# Substitutions in a minibinder against Brachyspira SpoIIAA

The target was SpoIIAA, an anti-anti-sigma regulatory factor from Brachyspira.

Target sequence: MVRTIIEDKTAIINIEKNIISENVDILEEKLNYVKNAGVLNLIFDFHNIEYMCSSALGLIASALRLSGENGGVVYFCSLSKQLKSLFEATKFLTIVNTADNIDEALKNIK

Starting binder sequence: MSKEKRKKAREVAEQFLSSMPKAVKNIKEGKLDPRALFNVMSVVAERNGYSLEDVMEVVEEEEFSEEFEESKKNLLELYKEYLEKLQ

Predicted complex (target, then binder):
């Protein structure tokens, strides 16, 4: 559901299912793991999801705050129209970069 | 806050105001909680060098184009409610 891979100073967070209140704890656990690893950059891959609950938005916002404090960059990949609309409503996309996929994001971070 | 710093904060405030039609729609549809809205807006403000409070003070005290009048009312009402729930 949520998988994390750390490559160098970058964490890749793959979110493979919609995040609802019943499963948001899994996202929180993975983001805490990434936080404790001390990474600089974040890549969120939203492949196959069209929705996330407000608690998930808050968790992602906290991760972005930490990355920003460290001078890191953040990428959102594979955004559906529905999820993009939600992120636009909160101005989330003004503080992150977008890419079509993880490989494109990795090329831009290097 | 200096005149130059306040001018830049105004740009962030306008970004928030411009998003309010979508934000209100998502809130009414149950897709977005006002607490999540302000948590994200706080991070956006911080990335631009301002506290959320600084930006919201600009929203409240300054005049914006007529097209933003309804957005300003909605944003300030939601923010007041958000602050009350933090107590």
């Amino acid at each position: 559901m949520v998988r994390t891979i750390i490559e160098d100073k970058t964490a890749i967070i793959n979110i493979e299912k919609n995040i609802i209140s019943e499963n948001v704890d899994i996202l929180e656990e993975k983001l805490n793991y990434v936080k404790n690893a001390g990474v600089l950059n974040l890549i969120f891959d939203f492949h196959n999801i069209e929705y996330m609950c407000s608690s998930a938005l808050g968790l992602i916002a906290s991760a972005l705050r930490l990355s920003g404090e460290n001078g890191g960059v953040v990428y959102f990949c594979s955004l559906s129209k529905q999820l993009k609309s939600l992120f636009e409503a909160t101005k989330f996309l003004t503080i992150v970069n977008t890419a079509d996929n993880i490989d494109e994001a990795l090329k831009n971070i290097k | 806050m200096s005149k130059e710093k306040r001018k830049k904060a105004r740009e962030v405030a306008e970004q928030f105001l411009s998003s309010m039609p979508k934000a209100v729609k998502n809130i009414k549809e149950g897709k977005l909680d006002p607490r999540a809205l302000f948590n994200v807006m706080s991070v956006v403000a911080e990335r631009n060098g301002y506290s959320l409070e600084d930006v919201m003070e600009v929203v409240e005290e300054e005049e914006f184009s007529e097209e933003f009048e309804e957005s300003k009312k909605n944003l300030l009402e939601l923010y007041k409610e958000y602050l009350e729930k933090l107590q």

All structures and binding outcomes here were computed predictions, with no experimental measurements behind them.

## 1. Ser42 to Trp and Val44 to Asn

Changing Ser42 to Trp and Val44 to Asn, both in binder helix 2, sharply decreased predicted affinity. Ser42 had hydrogen-bonded to target Arg65, and Val44 had rested against target Lys91 and Ile95. The mutant could not be placed reliably on the target, and the effects of added bulk and added polarity could not be separated. The starting design remained the parent sequence.

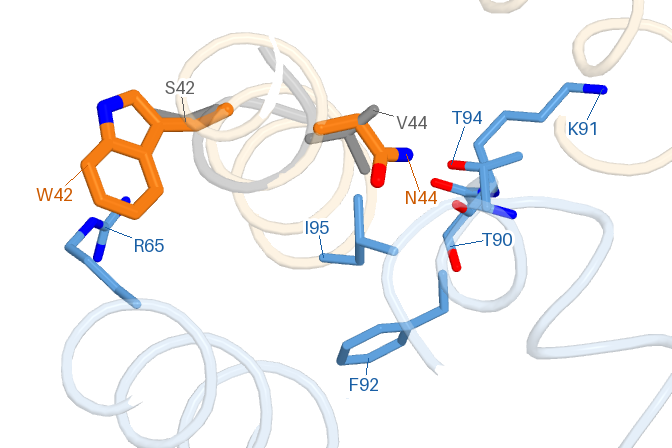
Ser42 to Trp and Val44 to Asn, overlaid on the parent pose, with old side chains gray, new ones orange, and target residues including Arg65, Lys91 and Ile95 blue. Here and below, any dashes link polar atoms that lie close in one sampled model; some don't hold up in repeat predictions, and the text doesn't count them.

## 2. Gln15 to Trp and Leu37 to Tyr

The predicted effect of Gln15 to Trp with Leu37 to Tyr was strongly negative. Gln15 in helix 1 had only grazed target Lys91 and Thr94, whereas Leu37 in helix 2 had packed against target Thr90. Either aromatic ring may have been too large, but no dependable binding pose emerged, and neither substitution was kept.

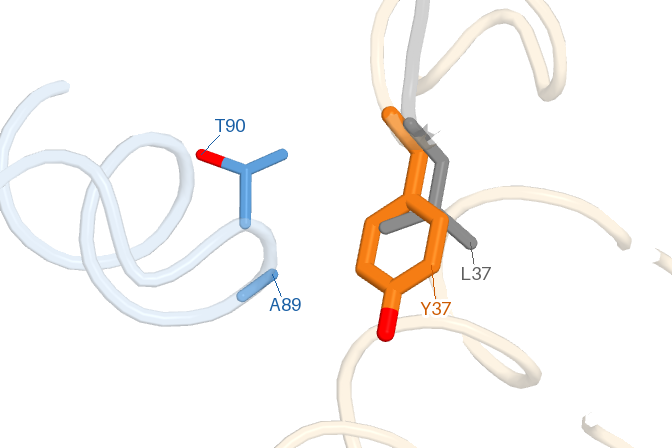
Leu37 to Tyr, overlaid on the parent pose beside target Ala89 and Thr90.

## 3. Lys31 to Arg

Replacing Lys31 with Arg in a binder loop left predicted affinity essentially unchanged. Lysine had made marginal contact with target Met52, Ser54 and Leu86, while arginine kept the positive charge and lay against target Tyr51. The new contact brought no evident benefit, and the parent sequence was retained.

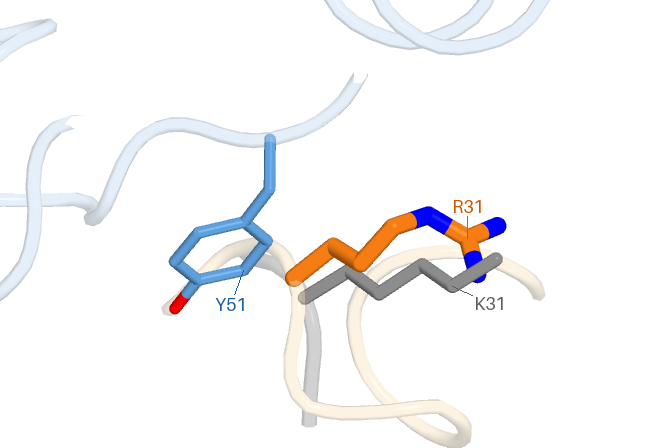
Lys31 to Arg, with target Tyr51.

## 4. Val40 to Tyr and Met41 to Ser

With Val40 to Tyr and Met41 to Ser in helix 2, predicted affinity decreased greatly. Val40 had sat against target Thr90 and Phe92, and Met41 had scarcely reached Thr90. Tyrosine may have overfilled a space suited to valine, or serine may have weakened the helix. The mutant's placement was uncertain, and it was set aside.

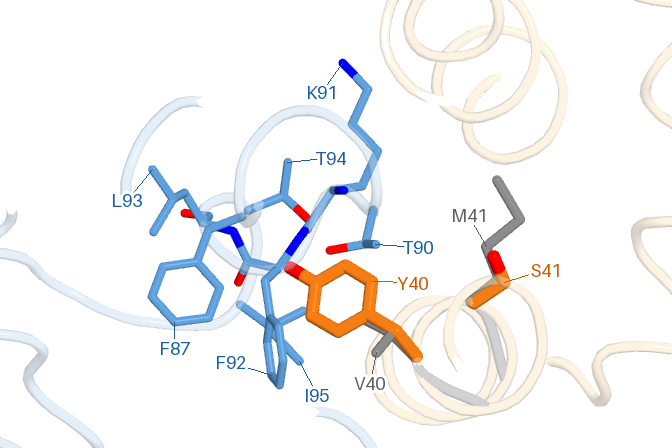
Val40 to Tyr and Met41 to Ser, overlaid on the parent pose near target Phe87, Thr90 and Phe92.

## 5. Ser19 to Glu and Ala36 to Lys

Ser19 to Glu combined with Ala36 to Lys had a large negative predicted effect and was not adopted. Ser19 in helix 1 had hydrogen-bonded to the backbone of target Ala89 and contacted target Lys91. Ala36 in helix 2 had fitted against target Ser54 and Leu57. Long, charged side chains plausibly suited these close contacts poorly, although no reliable complex was available to show this.

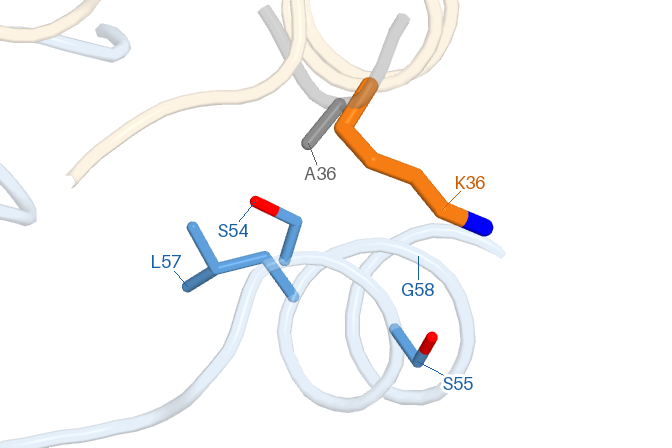
Ala36 to Lys, with target Ser54, Ser55, Leu57 and Gly58.

## 6. Ser42 to Glu and Val44 to Ile

For Ser42 to Glu with Val44 to Ile, the predicted effect was neutral. Glu42 replaced the hydrogen bond to target Arg65 with a salt bridge, and the slightly larger Ile44 preserved the packing against target Lys91 and Ile95. The pair appeared chemically compatible with the site but was not carried forward.

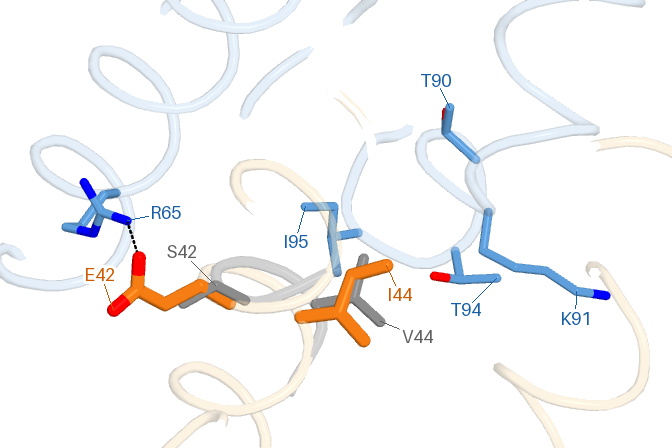
Ser42 to Glu and Val44 to Ile, with target Arg65, Lys91 and Ile95.

## 7. Gln15 to Met and Leu32 to Glu

The mutant carrying Gln15 to Met and Leu32 to Glu showed a steep decrease in predicted affinity and was dropped. Gln15 had been peripheral, but Leu32 in the loop had packed against target Leu86 and Thr90. Burying a carboxylate on that largely nonpolar patch would probably be costly, though the substitution was not tested alone and the binding pose was unresolved.

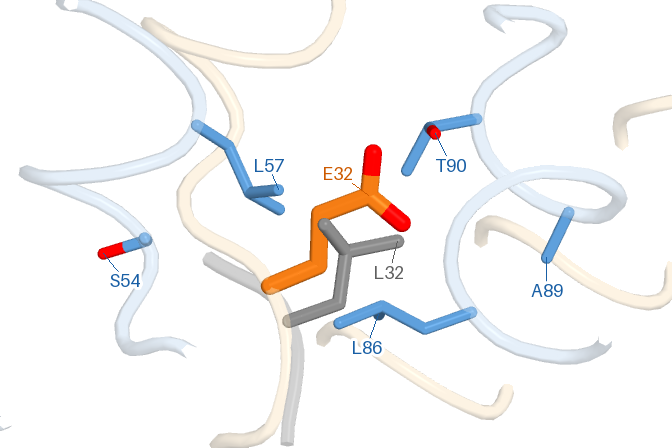
Leu32 to Glu, with target Leu57, Leu86 and Thr90.

## 8. Leu37 to Thr

On its own, Leu37 to Thr decreased predicted affinity, so leucine stayed. Threonine is shorter, more polar and less favorable in a helix, and may have failed to reproduce leucine's packing against target Thr90. Its own contacts could not be assigned with confidence.

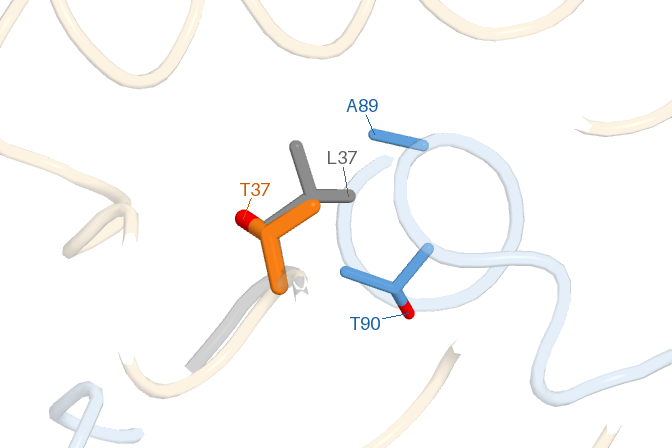
Leu37 to Thr, with target Ala89 and Thr90.

## 9. Asn26 to Met and Asn39 to Asp

Asn26 to Met together with Asn39 to Asp greatly increased predicted affinity, and this mutant became the parent sequence. In helix 1, Asn26 had only skimmed target Ser85, Leu86 and Ala89, whereas the longer, nonpolar methionine packed against the first two. Asp39 in helix 2 remained loosely associated with target Ala61 and Arg65 and also approached target Gly58. The methionine packing offered the clearest explanation, but a negative charge near Arg65 may also have helped.

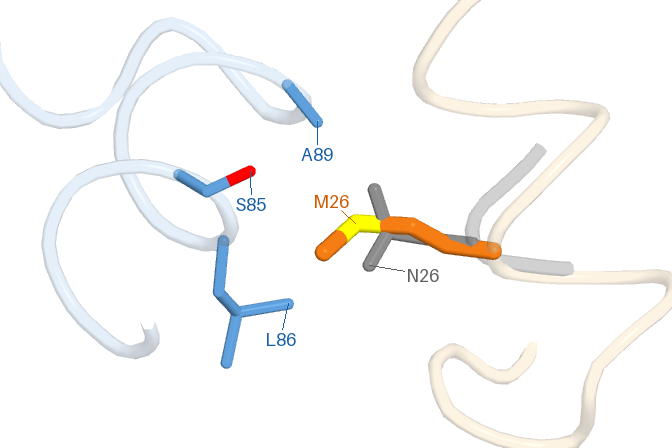
Asn26 to Met, with target Ser85, Leu86 and Ala89.

## 10. Lys31 to Arg

When Lys31 to Arg was made in the new parent sequence, the predicted effect was positive, and the substitution was kept. Like lysine, arginine only brushed target Ser54 and Leu86, adding a faint contact with target Gln82. Binder Met26 meanwhile gained packing against target Ala89. An indirect benefit through Met26 would fit the neutral result in mutant 3, which lacked that methionine.

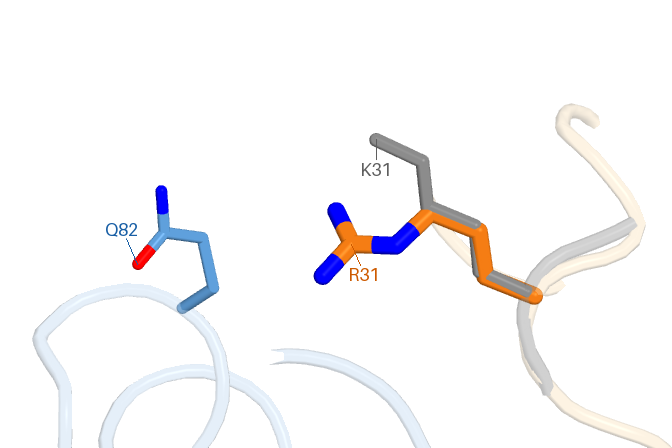
Lys31 to Arg, with target Gln82.

## 11. Asp39 to Pro and Glu46 to Leu

Introducing Asp39 to Pro and Glu46 to Leu into helix 2 caused a large decrease in predicted affinity. Leu46 lay against target Arg65 but could not form glutamate's salt bridge. Pro39 kept only a weak contact with target Ala61, and binder Ser19 and Met26 lost their packing against target Ala89. Both the loss of negative charge and helix distortion by proline were plausible causes, and the pair was rejected.

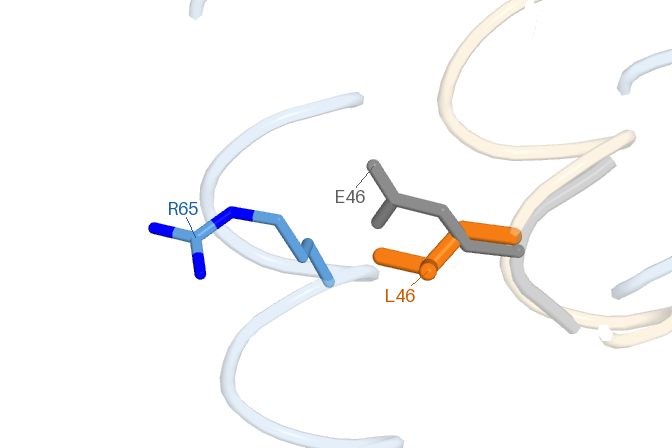
Glu46 to Leu, with target Arg65.

## 12. Arg47 to Tyr

Arg47 to Tyr, in helix 2, increased predicted affinity and entered the parent sequence. Arginine had hydrogen-bonded to the target backbone at Leu64 and Ile95; tyrosine did so at Leu64 and Gly68. It preserved packing against target Gly68 and Ile95 and added Leu64, which binder Val43 now also contacted. The aromatic ring apparently suited this nonpolar patch while still offering a hydroxyl to the backbone. The gain came despite binder Glu46 now lying near the like-charged target Glu69.

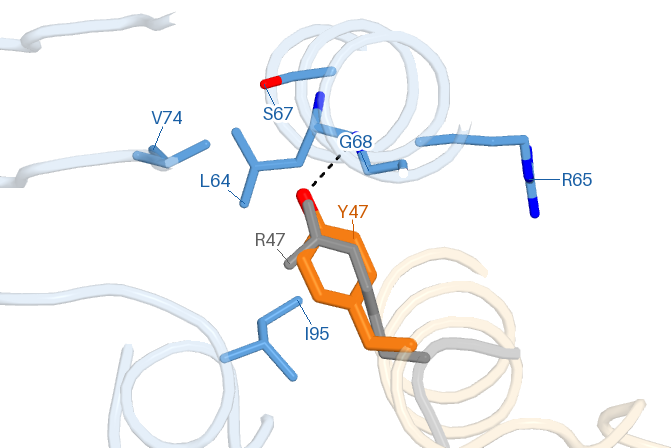
Arg47 to Tyr, with target Leu64, Gly68 and Ile95.

## 13. Asp33 to Thr and Ala36 to Leu

The combination of Asp33 to Thr and Ala36 to Leu had a strongly negative predicted effect and was discarded. The loop backbone at Asp33 had hydrogen-bonded to target Ser54, but Thr33 made no stable contact. Leu36 retained alanine's contacts and reached target Leu86. Binder Gln15 and Phe16 gained interactions with target Lys91, while target Arg65 lost its hydrogen bond to binder Ser42 and its packing with binder Glu46. This suggested a shifted binder, perhaps displaced by the larger leucine.

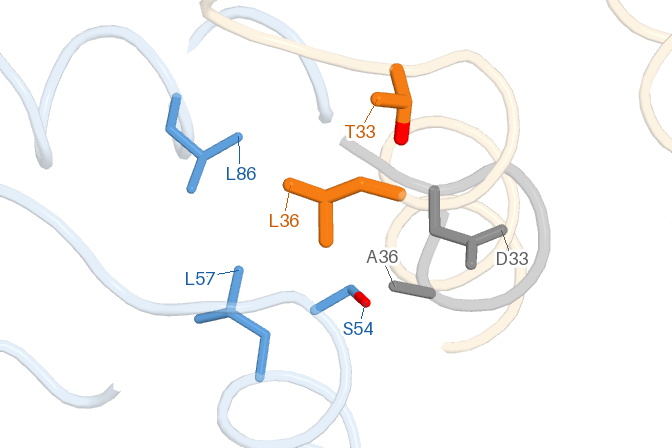
Asp33 to Thr and Ala36 to Leu, with target Ser54, Leu57 and Leu86.

## 14. Asp33 to Pro

After the single substitution Asp33 to Pro, predicted affinity decreased sharply. Proline touched target Ser54, but the backbone hydrogen bond was gone, probably because proline has no amide hydrogen to donate. A new hydrogen bond between binder Gln15 and target Lys91 did not compensate, and Asp33 was retained.

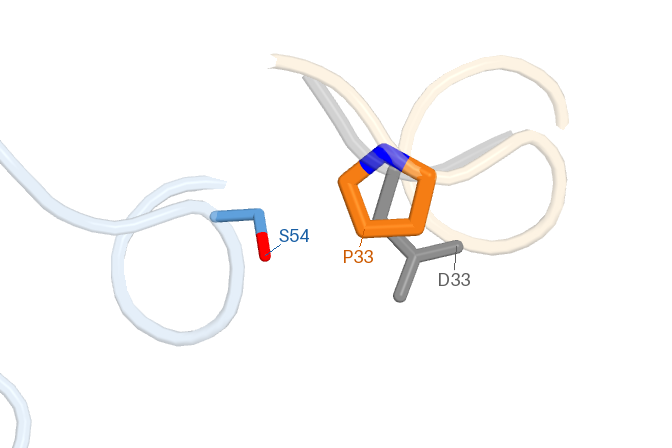
Asp33 to Pro, with target Ser54.

## 15. Ala36 to Gly and Val44 to Asn

Pairing Ala36 to Gly with Val44 to Asn increased predicted affinity, and both were carried forward. Asn44 kept valine's packing against target Lys91 and Ile95, while its amide added hydrogen bonds to the Lys91 backbone and to target Thr94. Gly36 made only slight contact with target Ser54 and Leu57, and binder Asp39 settled against target Gly58. Target Lys91 exchanged a hydrogen bond with binder Ser18 for one with Gln15, and packed against binder Phe16 instead of Gln15.

The extra hydrogen bonds, a closer approach allowed by glycine, or both could explain the gain. Asn44 had also been present in mutant 1, suggesting that the earlier decrease arose from Trp42 or the different sequence background.

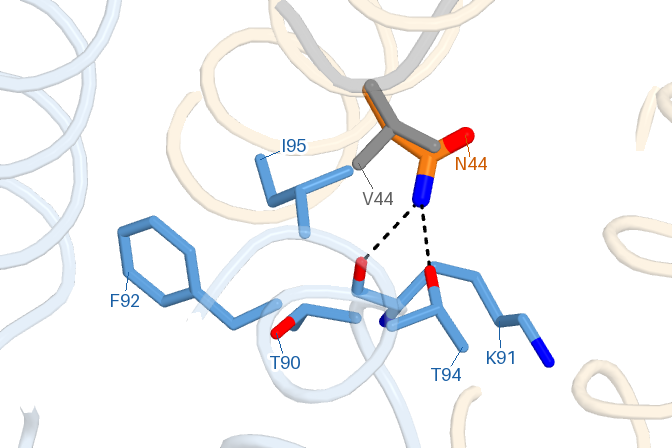
Val44 to Asn, with target Lys91, Thr94 and Ile95.

## 16. Leu37 to Ser

The predicted effect of Leu37 to Ser was negative, leaving the parent sequence in place. Serine hardly reached target Thr90, and binder Asn44 lost its packing against target Lys91. As with threonine, a short polar side chain seemed unable to replace leucine's nonpolar contact.

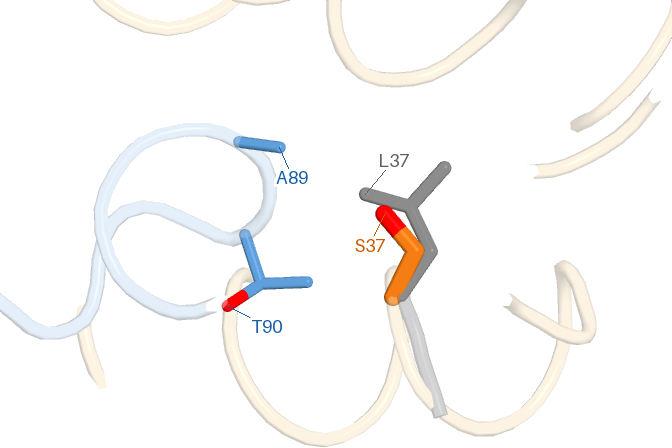
Leu37 to Ser, with target Ala89 and Thr90.

## 17. Tyr50 to Val and Lys85 to Leu

Tyr50 to Val in a binder loop and Lys85 to Leu in binder helix 4 together increased predicted affinity, and both joined the parent sequence. Neither position contacted the target consistently before or after, and binder Ser19 lost its packing against target Lys91. The contacts did not explain the improvement.

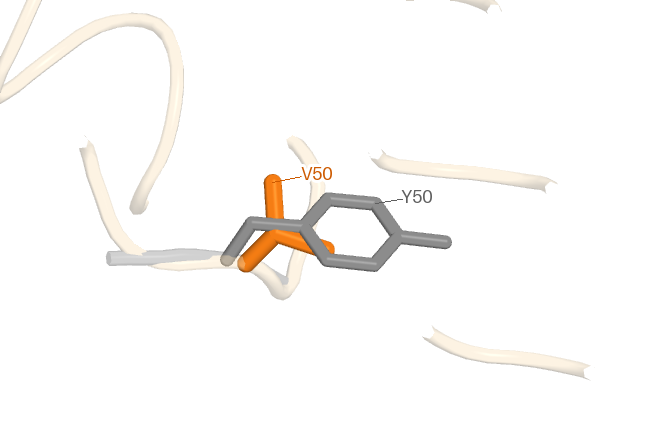
Tyr50 to Val, with no target residue close enough to be drawn.

## 18. Phe16 to Ile and Ser19 to Thr

Two substitutions in helix 1, Phe16 to Ile and Ser19 to Thr, decreased predicted affinity and were not kept. Thr19 preserved the hydrogen bond to the backbone of target Ala89, added one to that of Glu88, and packed against target Lys91 instead of Ala89. However, Ile16 lost phenylalanine's contact with Lys91, and binder Asn44 no longer packed there either. These losses may have outweighed the added bond.

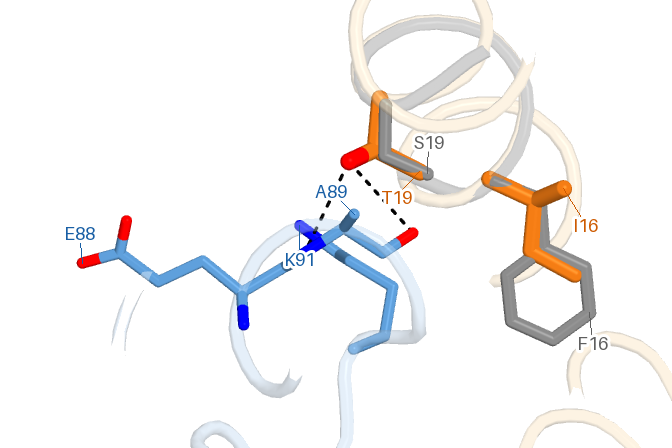
Phe16 to Ile and Ser19 to Thr, with target Glu88, Ala89 and Lys91.

## 19. Arg31 to Thr and Leu37 to Ser

Arg31 to Thr with Leu37 to Ser greatly decreased predicted affinity, and the parent sequence stood. Thr31 traded arginine's light contacts for packing against target Tyr51. Ser37 again fell short of packing against target Thr90, and target Lys91 lost packing with binder Asn44 while gaining it with binder Ser19. The decrease exceeded that for Ser37 alone, suggesting an added cost from Thr31, although the parent sequences differed.

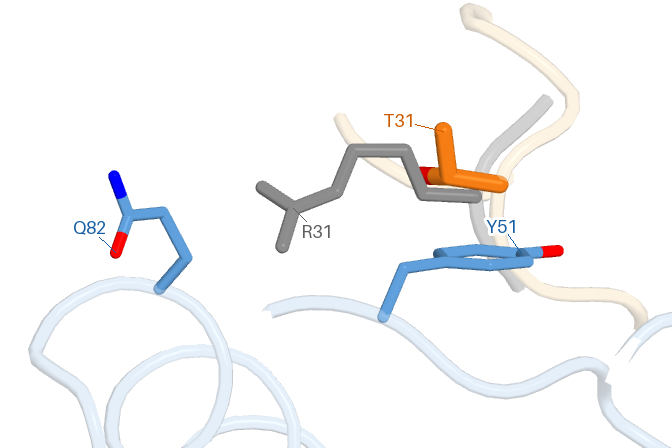
Arg31 to Thr, with target Tyr51 and Gln82.

## Final design and target preferences

Mutant 17 was the best design overall, with predicted affinity far above that of the start. It carried Asn26 to Met, Lys31 to Arg, Ala36 to Gly, Asn39 to Asp, Val44 to Asn, Arg47 to Tyr, Tyr50 to Val and Lys85 to Leu, and its interface was modelled with confidence.

Final binder sequence: MSKEKRKKAREVAEQFLSSMPKAVKMIKEGRLDPRGLFDVMSVNAEYNGVSLEDVMEVVEEEEFSEEFEESKKNLLELYKEYLELLQ

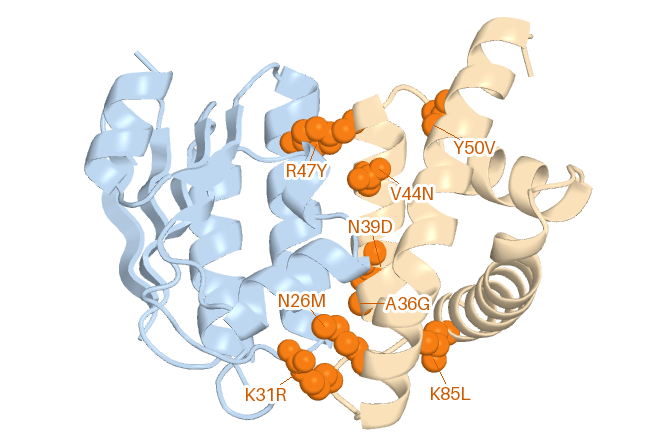
The final complex, with the target pale blue, the binder pale orange, and side chains that differ from the start as orange spheres.

The predictions favored nonpolar binder side chains over target Leu86, Ala89, Thr90 and Phe92, supplied by Met26, Leu32, Leu37 and Val40. They also favored residues that combined packing with hydrogen bonding: Tyr47 at target Leu64 and Gly68, and Asn44, when paired with Gly36, at target Lys91 and Thr94. Arg31 was preferred in the background containing Met26 and Asp39.

Around these positions, binder Gln15 and Phe16 engaged target Lys91, binder Ser19 bonded to the backbone of target Ala89, and binder Lys22 paired with target Glu88. Binder Asp33 anchored the loop to target Ser54, while binder Ser42, Val43 and Glu46 offered target Arg65 a hydrogen bond, packing and a negative charge.

The predictions argued most directly against proline at binder position 33 and short polar residues at 37. On the less specific evidence of paired substitutions, they also disfavored negative charge at 32, large side chains at 36, aromatic bulk at 37, 40 or 42, proline at 39, and loss of the aromatic ring at 16 or the acid at 46.